A tryptophan on a helix, next to a set of strands bearing both acidic and aliphatic side chains, distinguished this site on the RNase H type-1 domain-containing protein from Blautia. All structures and binding outcomes described here were computed predictions, and none was measured experimentally.

Target sequence: MWKVDIYLETDSKVQKNMDRRCGYVLETICAGAIRTVEGFSRISGTYHSANLQNLAAALSRITKTSRICVHTEDAYVAAHITKLSEMAETSWKDSKGGMIRNADLWKNIWELAEKHRLEITANTDKHSYSGWLQEQMTAGRCEKDVEKQTERKVMRQMSGYHY

Starting binder, a helical protein of 74 residues: MSEEEKRELYRFMRLLEKLEEPVLGNSELESRLRSFRKRYRKFKKGLIKDIEEFRREKKELERFSLEVFERRRQ

Modelled complex:
């Protein structure tokens, strides 16, 4: 089973629904060496919904059964990750029978986790990639350039090491 | 310093951080990790001068990392 760390960041923690720069790092240790892939995008949403969309983008890059630790300063995301299976069991409803906030985004995350049997945990410590991600987002690193480079790196790393 | 060199230096630091917990309780491994950290600080201050020496040190750190993680599986 693969062990993958996902580090999430966004350029603003303001709760408003707004356009944001978001980025992630996927990190693993393979044969003693650090391997990483990154992704950067512009996401429309609140702080919490943008973090969930960023997480989904990172998870969509993982095609092997993996144990995943998500690193985010967003305590809302971290707390709900620990209850992901329970939320799925209750059909994304709260105790009053109404849908939880961001139910569609949590459903998508659950489906991505089930597709490849991903075991997901979370950590709310300020993570080591926070500064680096903030620098990249401030420098205007764009989805087009990063997607082209990251897509090539991810396919090479995942295919070459798994076979 | 090029972007690739900055990434290599950052990955060196990340590997040092990843090794902190696995070496706890083993004074030999802790001492070896401390030695790599001292070398990292030295190279960070003067790395611009000799990238090939840094790359050799990075390979040594990766071999140490492999040894540490193989011990934990056994």
């Amino acid at each position: 089973m693969w062990k993958v760390d996902i580090y999430l960041e966004t350029d603003s923690k303001v709760q408003k629904n707004m356009d944001r720069r978001c980025g992630y790092v996927l990190e693993t240790i393979c044969a003693g060496a650090i391997r990483t892939v990154e992704g950067f995008s512009r996401i429309s949403g609140t702080y919490h919904s943008a973090n969930l969309q960023n997480l989904a983008a990172a998870l969509s890059r993982i095609t092997k059964t993996s144990r995943i630790c998500v690193h985010t300063e967003d305590a809302y995301v971290a707390a709900h990750i620990t209850k992901l299976s329970e939320m799925a069991e209750t059909s994304w409803k709260d105790s009053k029978g109404g849908m939880i906030r961001n139910a569609d985004l949590w459903k998508n995350i659950w489906e991505l986790a089930e597709k490849h049997r991903l075991e997901i945990t979370a950590n709310t410590d300020k993570h080591s990639y926070s500064g680096w991600l903030q620098e990249q987002m401030t420098a205007g690193r764009c989805e087009k350039d990063v997607e082209k480079q990251t897509e090539r790196k991810v396919m090479r790393q995942m295919s070459g090491y798994h076979y | 310093m090029s972007e690739e060199e900055k990434r290599e230096l950052y990955r060196f630091m990340r590997l040092l951080e990843k090794l902190e917990e696995p070496v706890l309780g083993n004074s030999e491994l802790e001492s070896r990790l401390r030695s790599f950290r001292k070398r990292y600080r030295k190279f960070k201050k003067g790395l611009i001068k000799d990238i090939e020496e840094f790359r050799r040190e990075k390979k040594e750190l990766e071999r140490f990392s492999l040894e540490v993680f193989e011990r934990r599986r056994q």

The binder's first helix made most of the initial contacts. Its R14 and K18 formed salt bridges with target E27, its R11 and L15 lay against target I34, and its Y10 rested on target Y129. The third helix covered the target's I29 to A33 segment, where a short loop joined two strands.

## Trial 1: L15V+E17D+L66V

For the L15V+E17D+L66V variant, predicted binding deteriorated relative to the starting design. Binder L15 and L66 had rested on target I34 and A31, respectively, while E17 hydrogen-bonded to target S128. All three swaps shortened a side chain, perhaps leaving these partners out of reach, but the variant could not be placed reliably on the target.

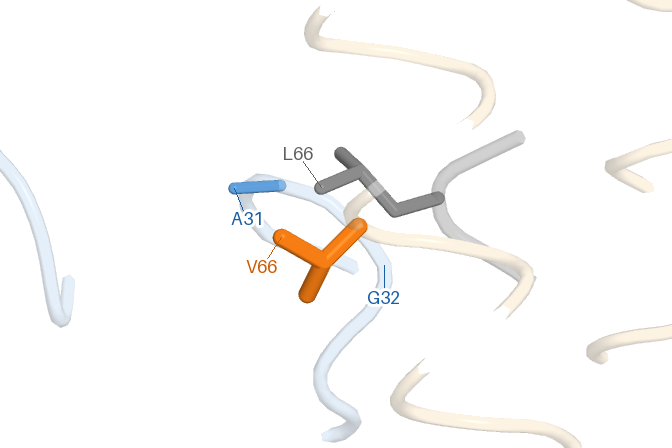
L66V beside target A31 and G32, with the old side chain in gray, the new one in orange and target residues in blue. The close-ups each come from a single predicted structure, whose polar contacts are dashed; the text follows the consensus of the predictions, so the two can differ.

## Trial 2: L15W+L66W

With L15W+L66W, the binder was predicted to rank below the running best, still the starting design. No dependable pose emerged. The leucines had met compact nonpolar partners, target I34 and A31, and two indole rings may have been more than that surface could accommodate.

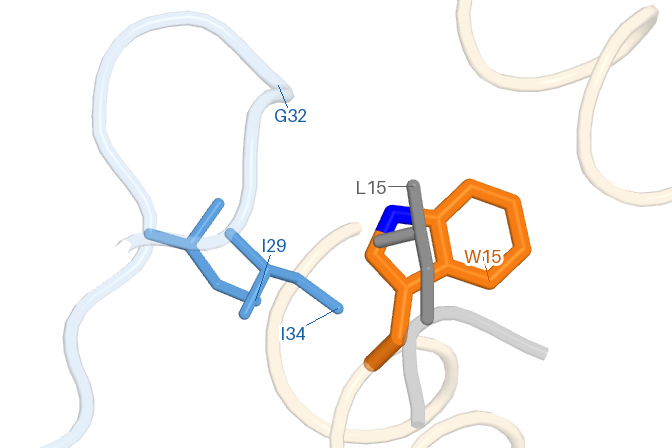
L15W near target I29, G32 and I34.

## Trial 3: R7Q+R11L+E62L

Introduced into the binder, R7Q+R11L+E62L compromised the computed affinity. Binder R7 had grazed target E38, E62 had lain against target A33, and R11 had both covered target I34 and hydrogen-bonded to T36. A leucine side chain cannot make that bond, one possible cost, although the new arrangement was uncertain.

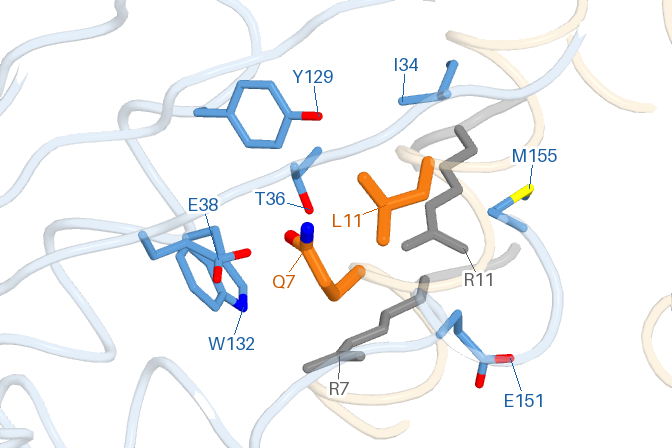
R11L and R7Q with target I34, T36, E38 and W132.

## Trial 4: E3F+R11Q+L66K

E3F+R11Q+L66K rendered the binder more potent in the prediction, and this variant became the running best. Near the start of the first helix, E3 had lacked a steady partner, whereas F3 nestled against target E38, W132 and Q136. Binder Q11 preserved the contacts with target I34 and T36, and K66 still met target A31.

Replacing a carboxylate near an acidic residue with a ring able to lie against tryptophan was a plausible source of the gain, though that swap was never tested alone.

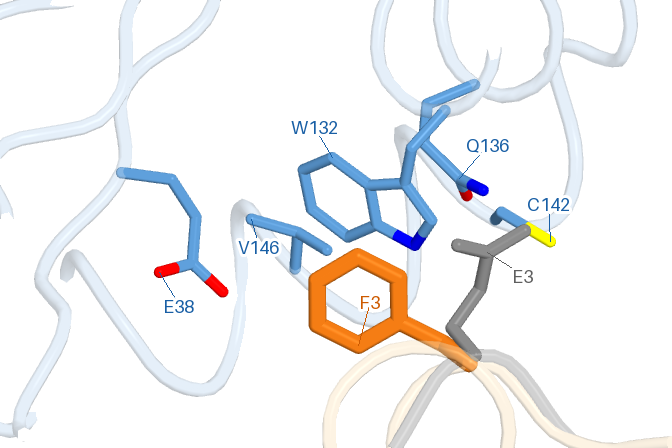
E3F with target E38, W132 and Q136, the old binder superimposed on the new pose.

## Trial 5: K6E+M13V+R14Q

Modelled binding weakened for the K6E+M13V+R14Q variant, whose position on the target was unresolved. Binder K6 had only skimmed the target, and M13 had no steady contact. R14, however, had paired with target E27, hydrogen-bonded to target Y7 and S128, and leaned on Y129. A shorter, neutral glutamine probably could not serve all these partners.

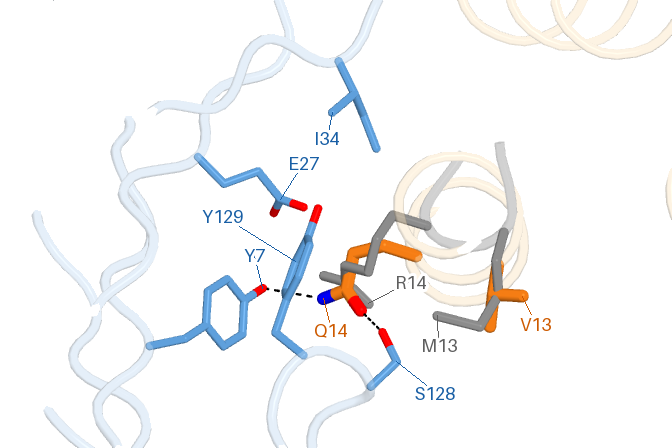
R14Q and M13V with target Y7, E27, S128 and Y129.

## Trial 6: R7I+E17Q

With R7I+E17Q, the binder fell below the running best in predicted binding. Binder R7 had by now formed a salt bridge with target E38, which I7 exchanged for packing against target Y129 and W132. Q17 merely brushed target S128, where E17 had made a hydrogen bond. The added nonpolar contact apparently did not repay the polar losses.

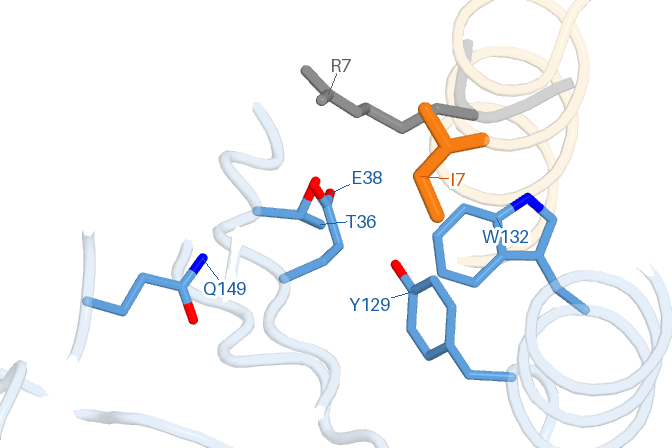
R7I among target T36, E38, Y129 and W132.

## Trial 7: K6F+E62L+K66F

The swaps K6F+E62L+K66F gave a severely reduced predicted affinity and no trustworthy pose. Binder K6 had sat at the fringe of target W132, E135 and Q136, while E62 and K66 on the third helix touched target A33 and A31. Those small alanines may have offered little burial for bulkier hydrophobic groups.

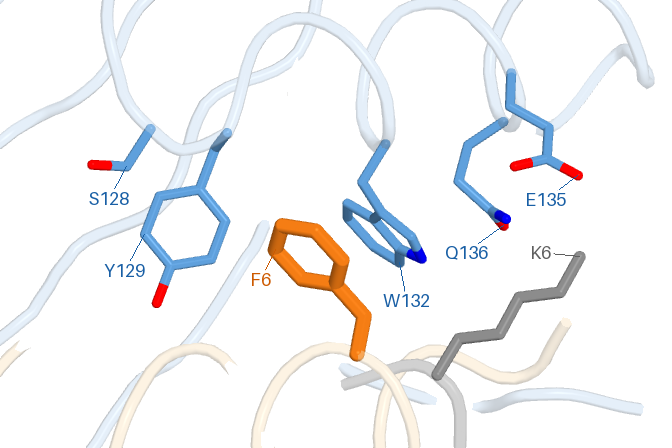
K6F near target W132, E135 and Q136.

## Trial 8: Y10F+K18N

Y10F+K18N left the binder less potent by prediction. Binder Y10 had lain against target Y129 and W132, whereas F10 met S128 and Y129. N18 still touched target I29 but lacked the lysine's salt bridges to target D5 and E27 and its contact with I34.

The pose also shifted, parting binder E62 from target A33 while bringing R7 against target W132 and R14 against target E27. Lost charge pairing offered a reasonable explanation, though the missing hydroxyl could also have mattered.

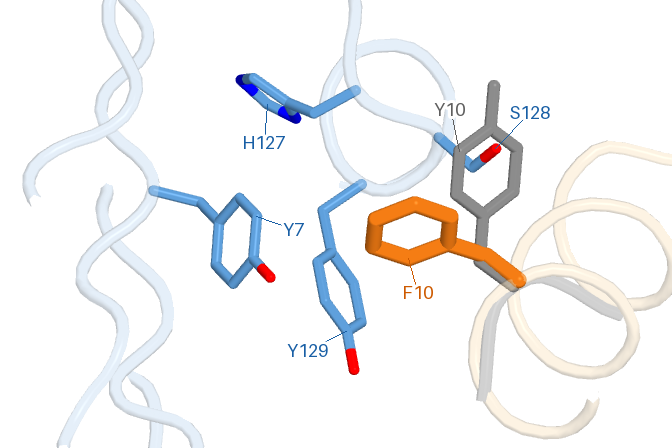
Y10F with target S128 and Y129, the old binder superimposed on the new pose.

## Trial 9: R7Q+S65A

For the R7Q+S65A variant, computed binding deteriorated sharply, and no clear pose remained. The swaps removed the charge that paired binder R7 with target E38 and the hydroxyl of S65, which had hydrogen-bonded to the backbone of target G32. Two modest changes may thus have loosened both contacting helices at once.

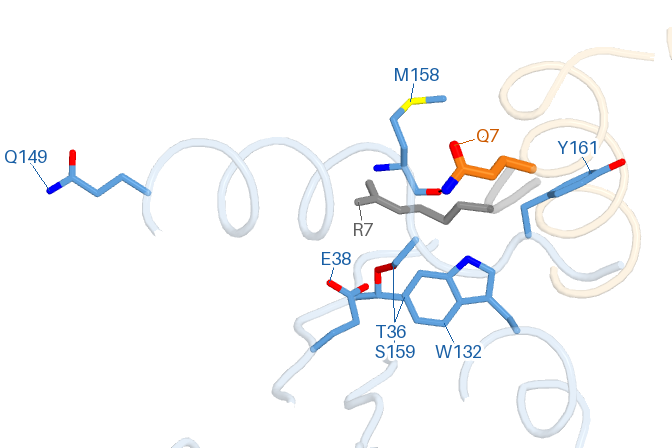
R7Q near target T36, E38 and W132.

## Trial 10: F3R+R14Q+E62N

With F3R+R14Q+E62N, the binder was expected to rank far below the running best. Gone were the ring that met target W132, the charge that paired with target E27, and the glutamate beside target A33. The first two seemed the larger sacrifices, but the variant's own contacts could not be established.

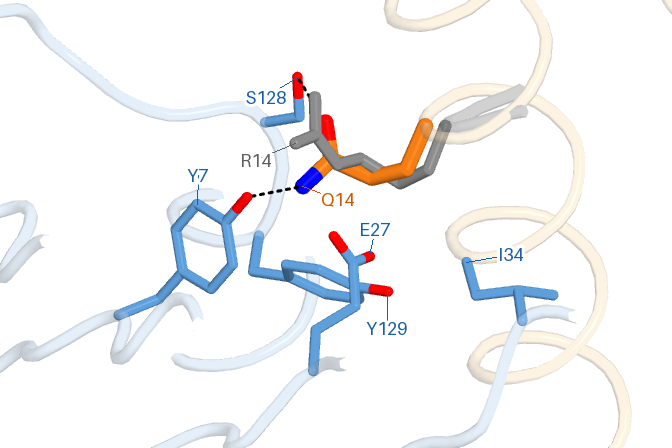
R14Q with target Y7, E27, S128 and Y129.

## Trial 11: R7N+R14M+E17R

Introduced together, R7N+R14M+E17R greatly compromised the modelled affinity and left the pose in doubt. Neither N7 nor M14 could reproduce the arginines' salt bridges to target E38 and E27. A new arginine at binder position 17, formerly hydrogen-bonded to target S128, did not compensate, suggesting that the placement of positive charge mattered.

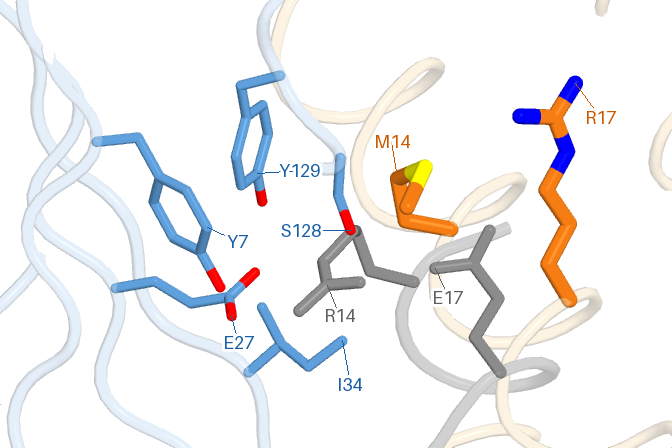
R14M and E17R with target Y7, E27 and S128.

## Trial 12: Y10F+R14N+E17Q

Y10F+R14N+E17Q lowered the binder's predicted potency. F10 stayed against target Y129 and W132, and N14 hydrogen-bonded to target E27, S128 and Y129, but the arginine's salt bridge and its bond to target Y7 disappeared. Q17 let go of target S128.

Elsewhere, binder K6, R7 and M13 gained contacts with target E135, W132 and S128, respectively, while binder L15 and K18 lost target I34. The new interactions seemed an inadequate exchange for the hold on the strands.

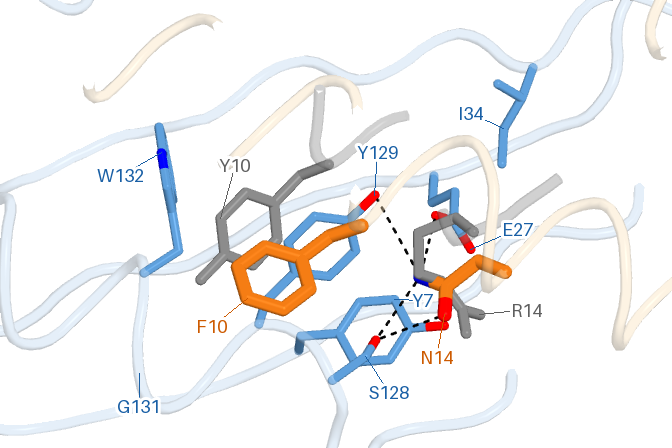
R14N and Y10F with target E27, S128, Y129 and W132.

## Trial 13: K6D+R7K

For the K6D+R7K variant, predicted binding improved greatly, and both swaps were carried forward. Where binder K6 had made only glancing contact, D6 hydrogen-bonded to target W132 and Q136. K7 retained the salt bridge to target E38 while also lying against target T36 and bonding to its backbone.

A short carboxylate is well suited to accepting hydrogen bonds from indole and amide groups, and lysine can donate one to a backbone carbonyl. Together, these neighbours appeared to fasten the first helix to both the helical and the strand side of the site.

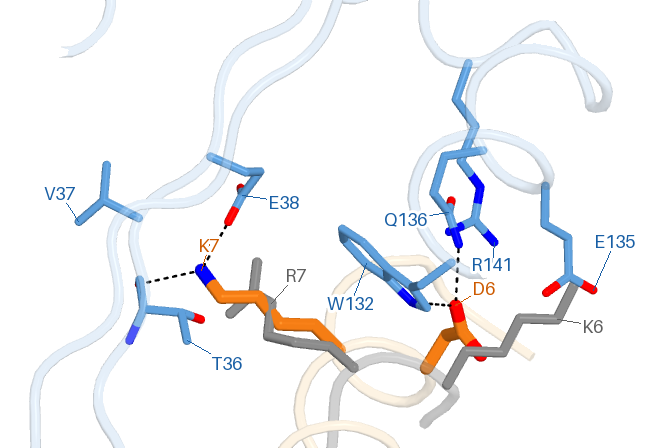
R7K and K6D with target T36, E38, W132 and Q136.

## Trial 14: F3M+Q11I

With F3M+Q11I, the binder dropped far below the new running best in predicted binding. F3 had touched target E38, W132, Q136 and R141, whereas M3 lay only against Q136, with a backbone hydrogen bond to W132. I11 covered target I34 and T36 without the glutamine's hydrogen bond.

The unchanged binder D6 also lost both its hydrogen bonds. K7 gave up its bond to the target T36 backbone, though it gained another to that residue and touched W132. The contacts along this helix therefore seemed to depend on one another.

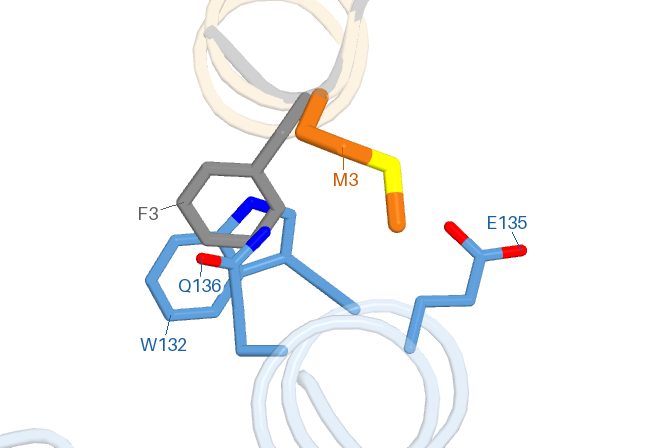
F3M with target W132, E135 and Q136, the old binder superimposed on the new pose.

## Trial 15: K7Q+R14M+K18S

The combination K7Q+R14M+K18S gave a much poorer computed affinity and no credible placement. It neutralized three first-helix residues that had formed salt bridges, K7 with target E38 and both R14 and K18 with target E27. The acidic strands were presumably left without complementary charges.

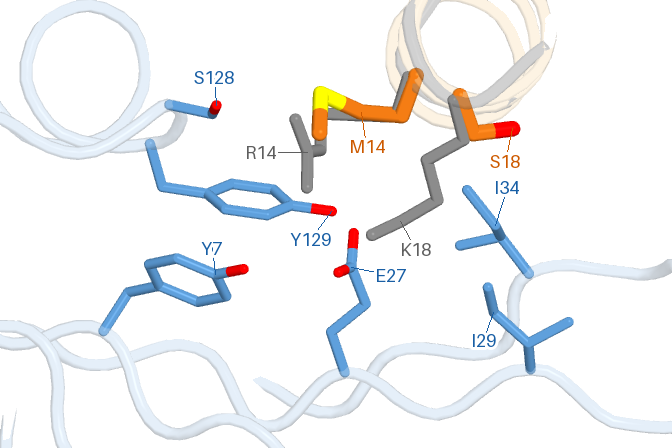
R14M and K18S with target E27, I29 and I34, the variant superimposed on the earlier design's pose.

## Trial 16: S27K+R37K+F69L

S27K+R37K+F69L made the binder more potent in the prediction, and all three swaps entered the running best. Binder positions 27 and 37, on the second helix, had no steady target contact before or after. On the third helix, F69 no longer held its initial contact with target I29, and L69 only grazed target I29 and G32. These contacts did not explain the gain.

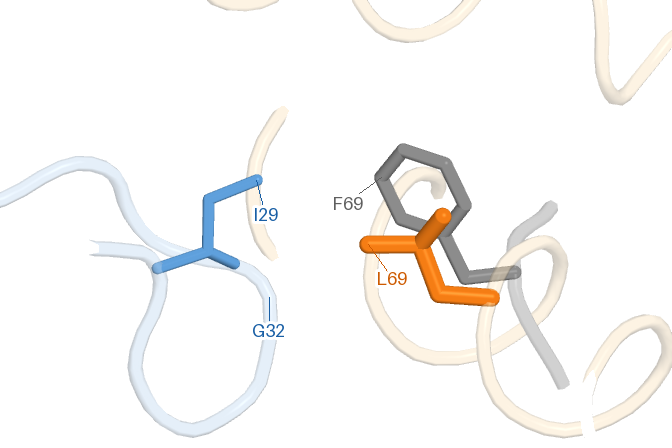
F69L beside target I29 and G32.

## Trial 17: Y10L+R14Q+K18E

Predicted binding declined steeply for the Y10L+R14Q+K18E variant, which had no well-defined pose. Binder Y10 had bonded to the backbone of target S128 and set its ring against Y129 and W132, a dual role unavailable to leucine. The other swaps removed both positive partners of target E27 and introduced a potentially repulsive carboxylate.

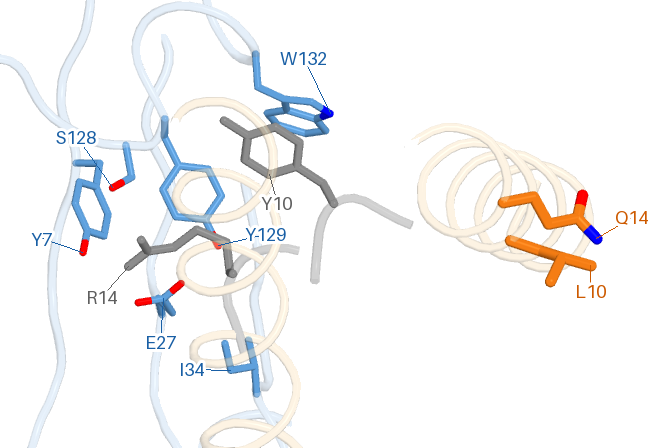
Y10L and R14Q with target E27, S128, Y129 and W132, the variant superimposed on the earlier design's pose.

## Trial 18: F3M+R14G+L15N

With F3M+R14G+L15N, the binder was predicted to trail the running best by a wide margin, and its placement was unreliable. The swaps took away the ring beside target W132, the arginine at target E27 and the leucine covering target I34. Glycine may also have destabilized the first helix.

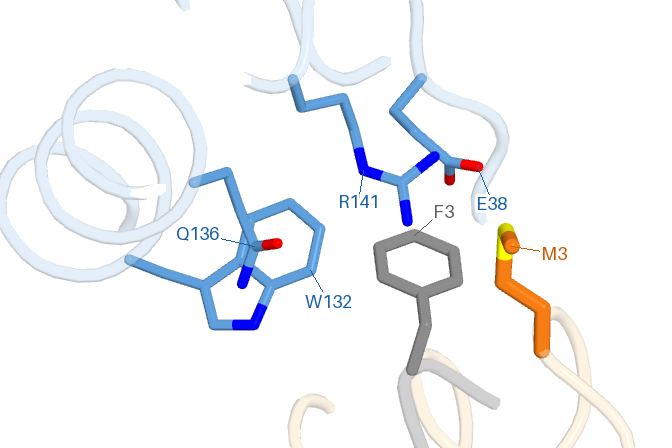
F3M with target E38, W132, Q136 and R141, the variant superimposed on the earlier design's pose.

## Trial 19: S65D+K66R

Introduced into the third helix, S65D+K66R severely impaired the expected affinity. Binder S65 had fitted against target G32 and bonded to its backbone, with K66 resting on target A31. A carboxylate may have been costly to bury so near the loop, but no firm pose emerged, and the arginine's share remained unknown.

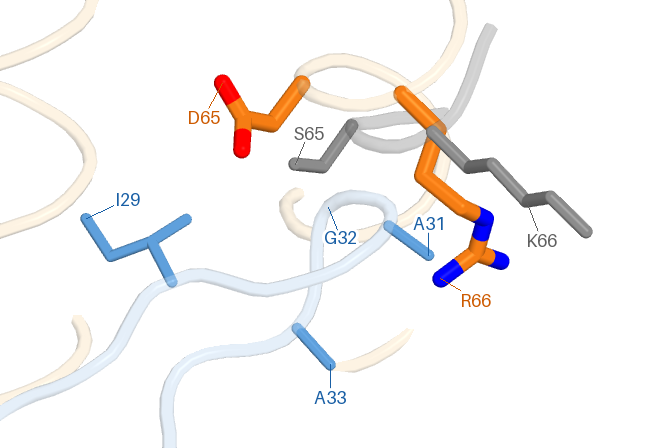
K66R and S65D with target A31, G32 and A33.

## The resulting design

The best design overall came from trial 16. It carried E3F+K6D+R7K+R11Q+S27K+R37K+L66K+F69L and was predicted to bind far better than the starting design, through a confidently modelled interface.

Final sequence: MSFEEDKELYQFMRLLEKLEEPVLGNKELESRLRSFKKRYRKFKKGLIKDIEEFRREKKELERFSKEVLERRRQ

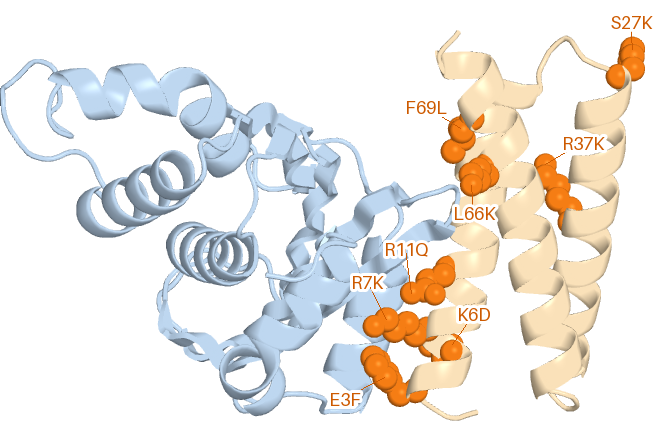
The whole final complex, with the target in pale blue, the binder in pale orange and side chains that differ from the start as orange spheres.

The predictions favored a first helix that engaged both sides of the site. At one end, an aromatic F3 and a short hydrogen-bond acceptor, D6, met target W132 and Q136, while a positive K7 reached target T36 and E38. In the middle, Y10 offered a ring to target Y129 and W132 and a hydrogen bond to S128, and a polar Q11 bonded to target T36. Farther along, positive R14 and K18 paired with target E27, and an aliphatic L15 covered target I34. On the third helix, a small hydroxyl-bearing S65 fitted target G32, flanked by binder E62 and K66 against the target's alanines.

The predictions disfavored variants that removed positive charge at binder positions 7, 14 or 18, replaced F3, Y10 or S65, resized L15, made position 11 purely hydrophobic, or put an aromatic ring at 66. Because swaps always came in groups, these preferences remained inferences. Taken together, they favored close packing supported by well-placed hydrogen bonds and salt bridges over hydrophobic bulk gained at their expense.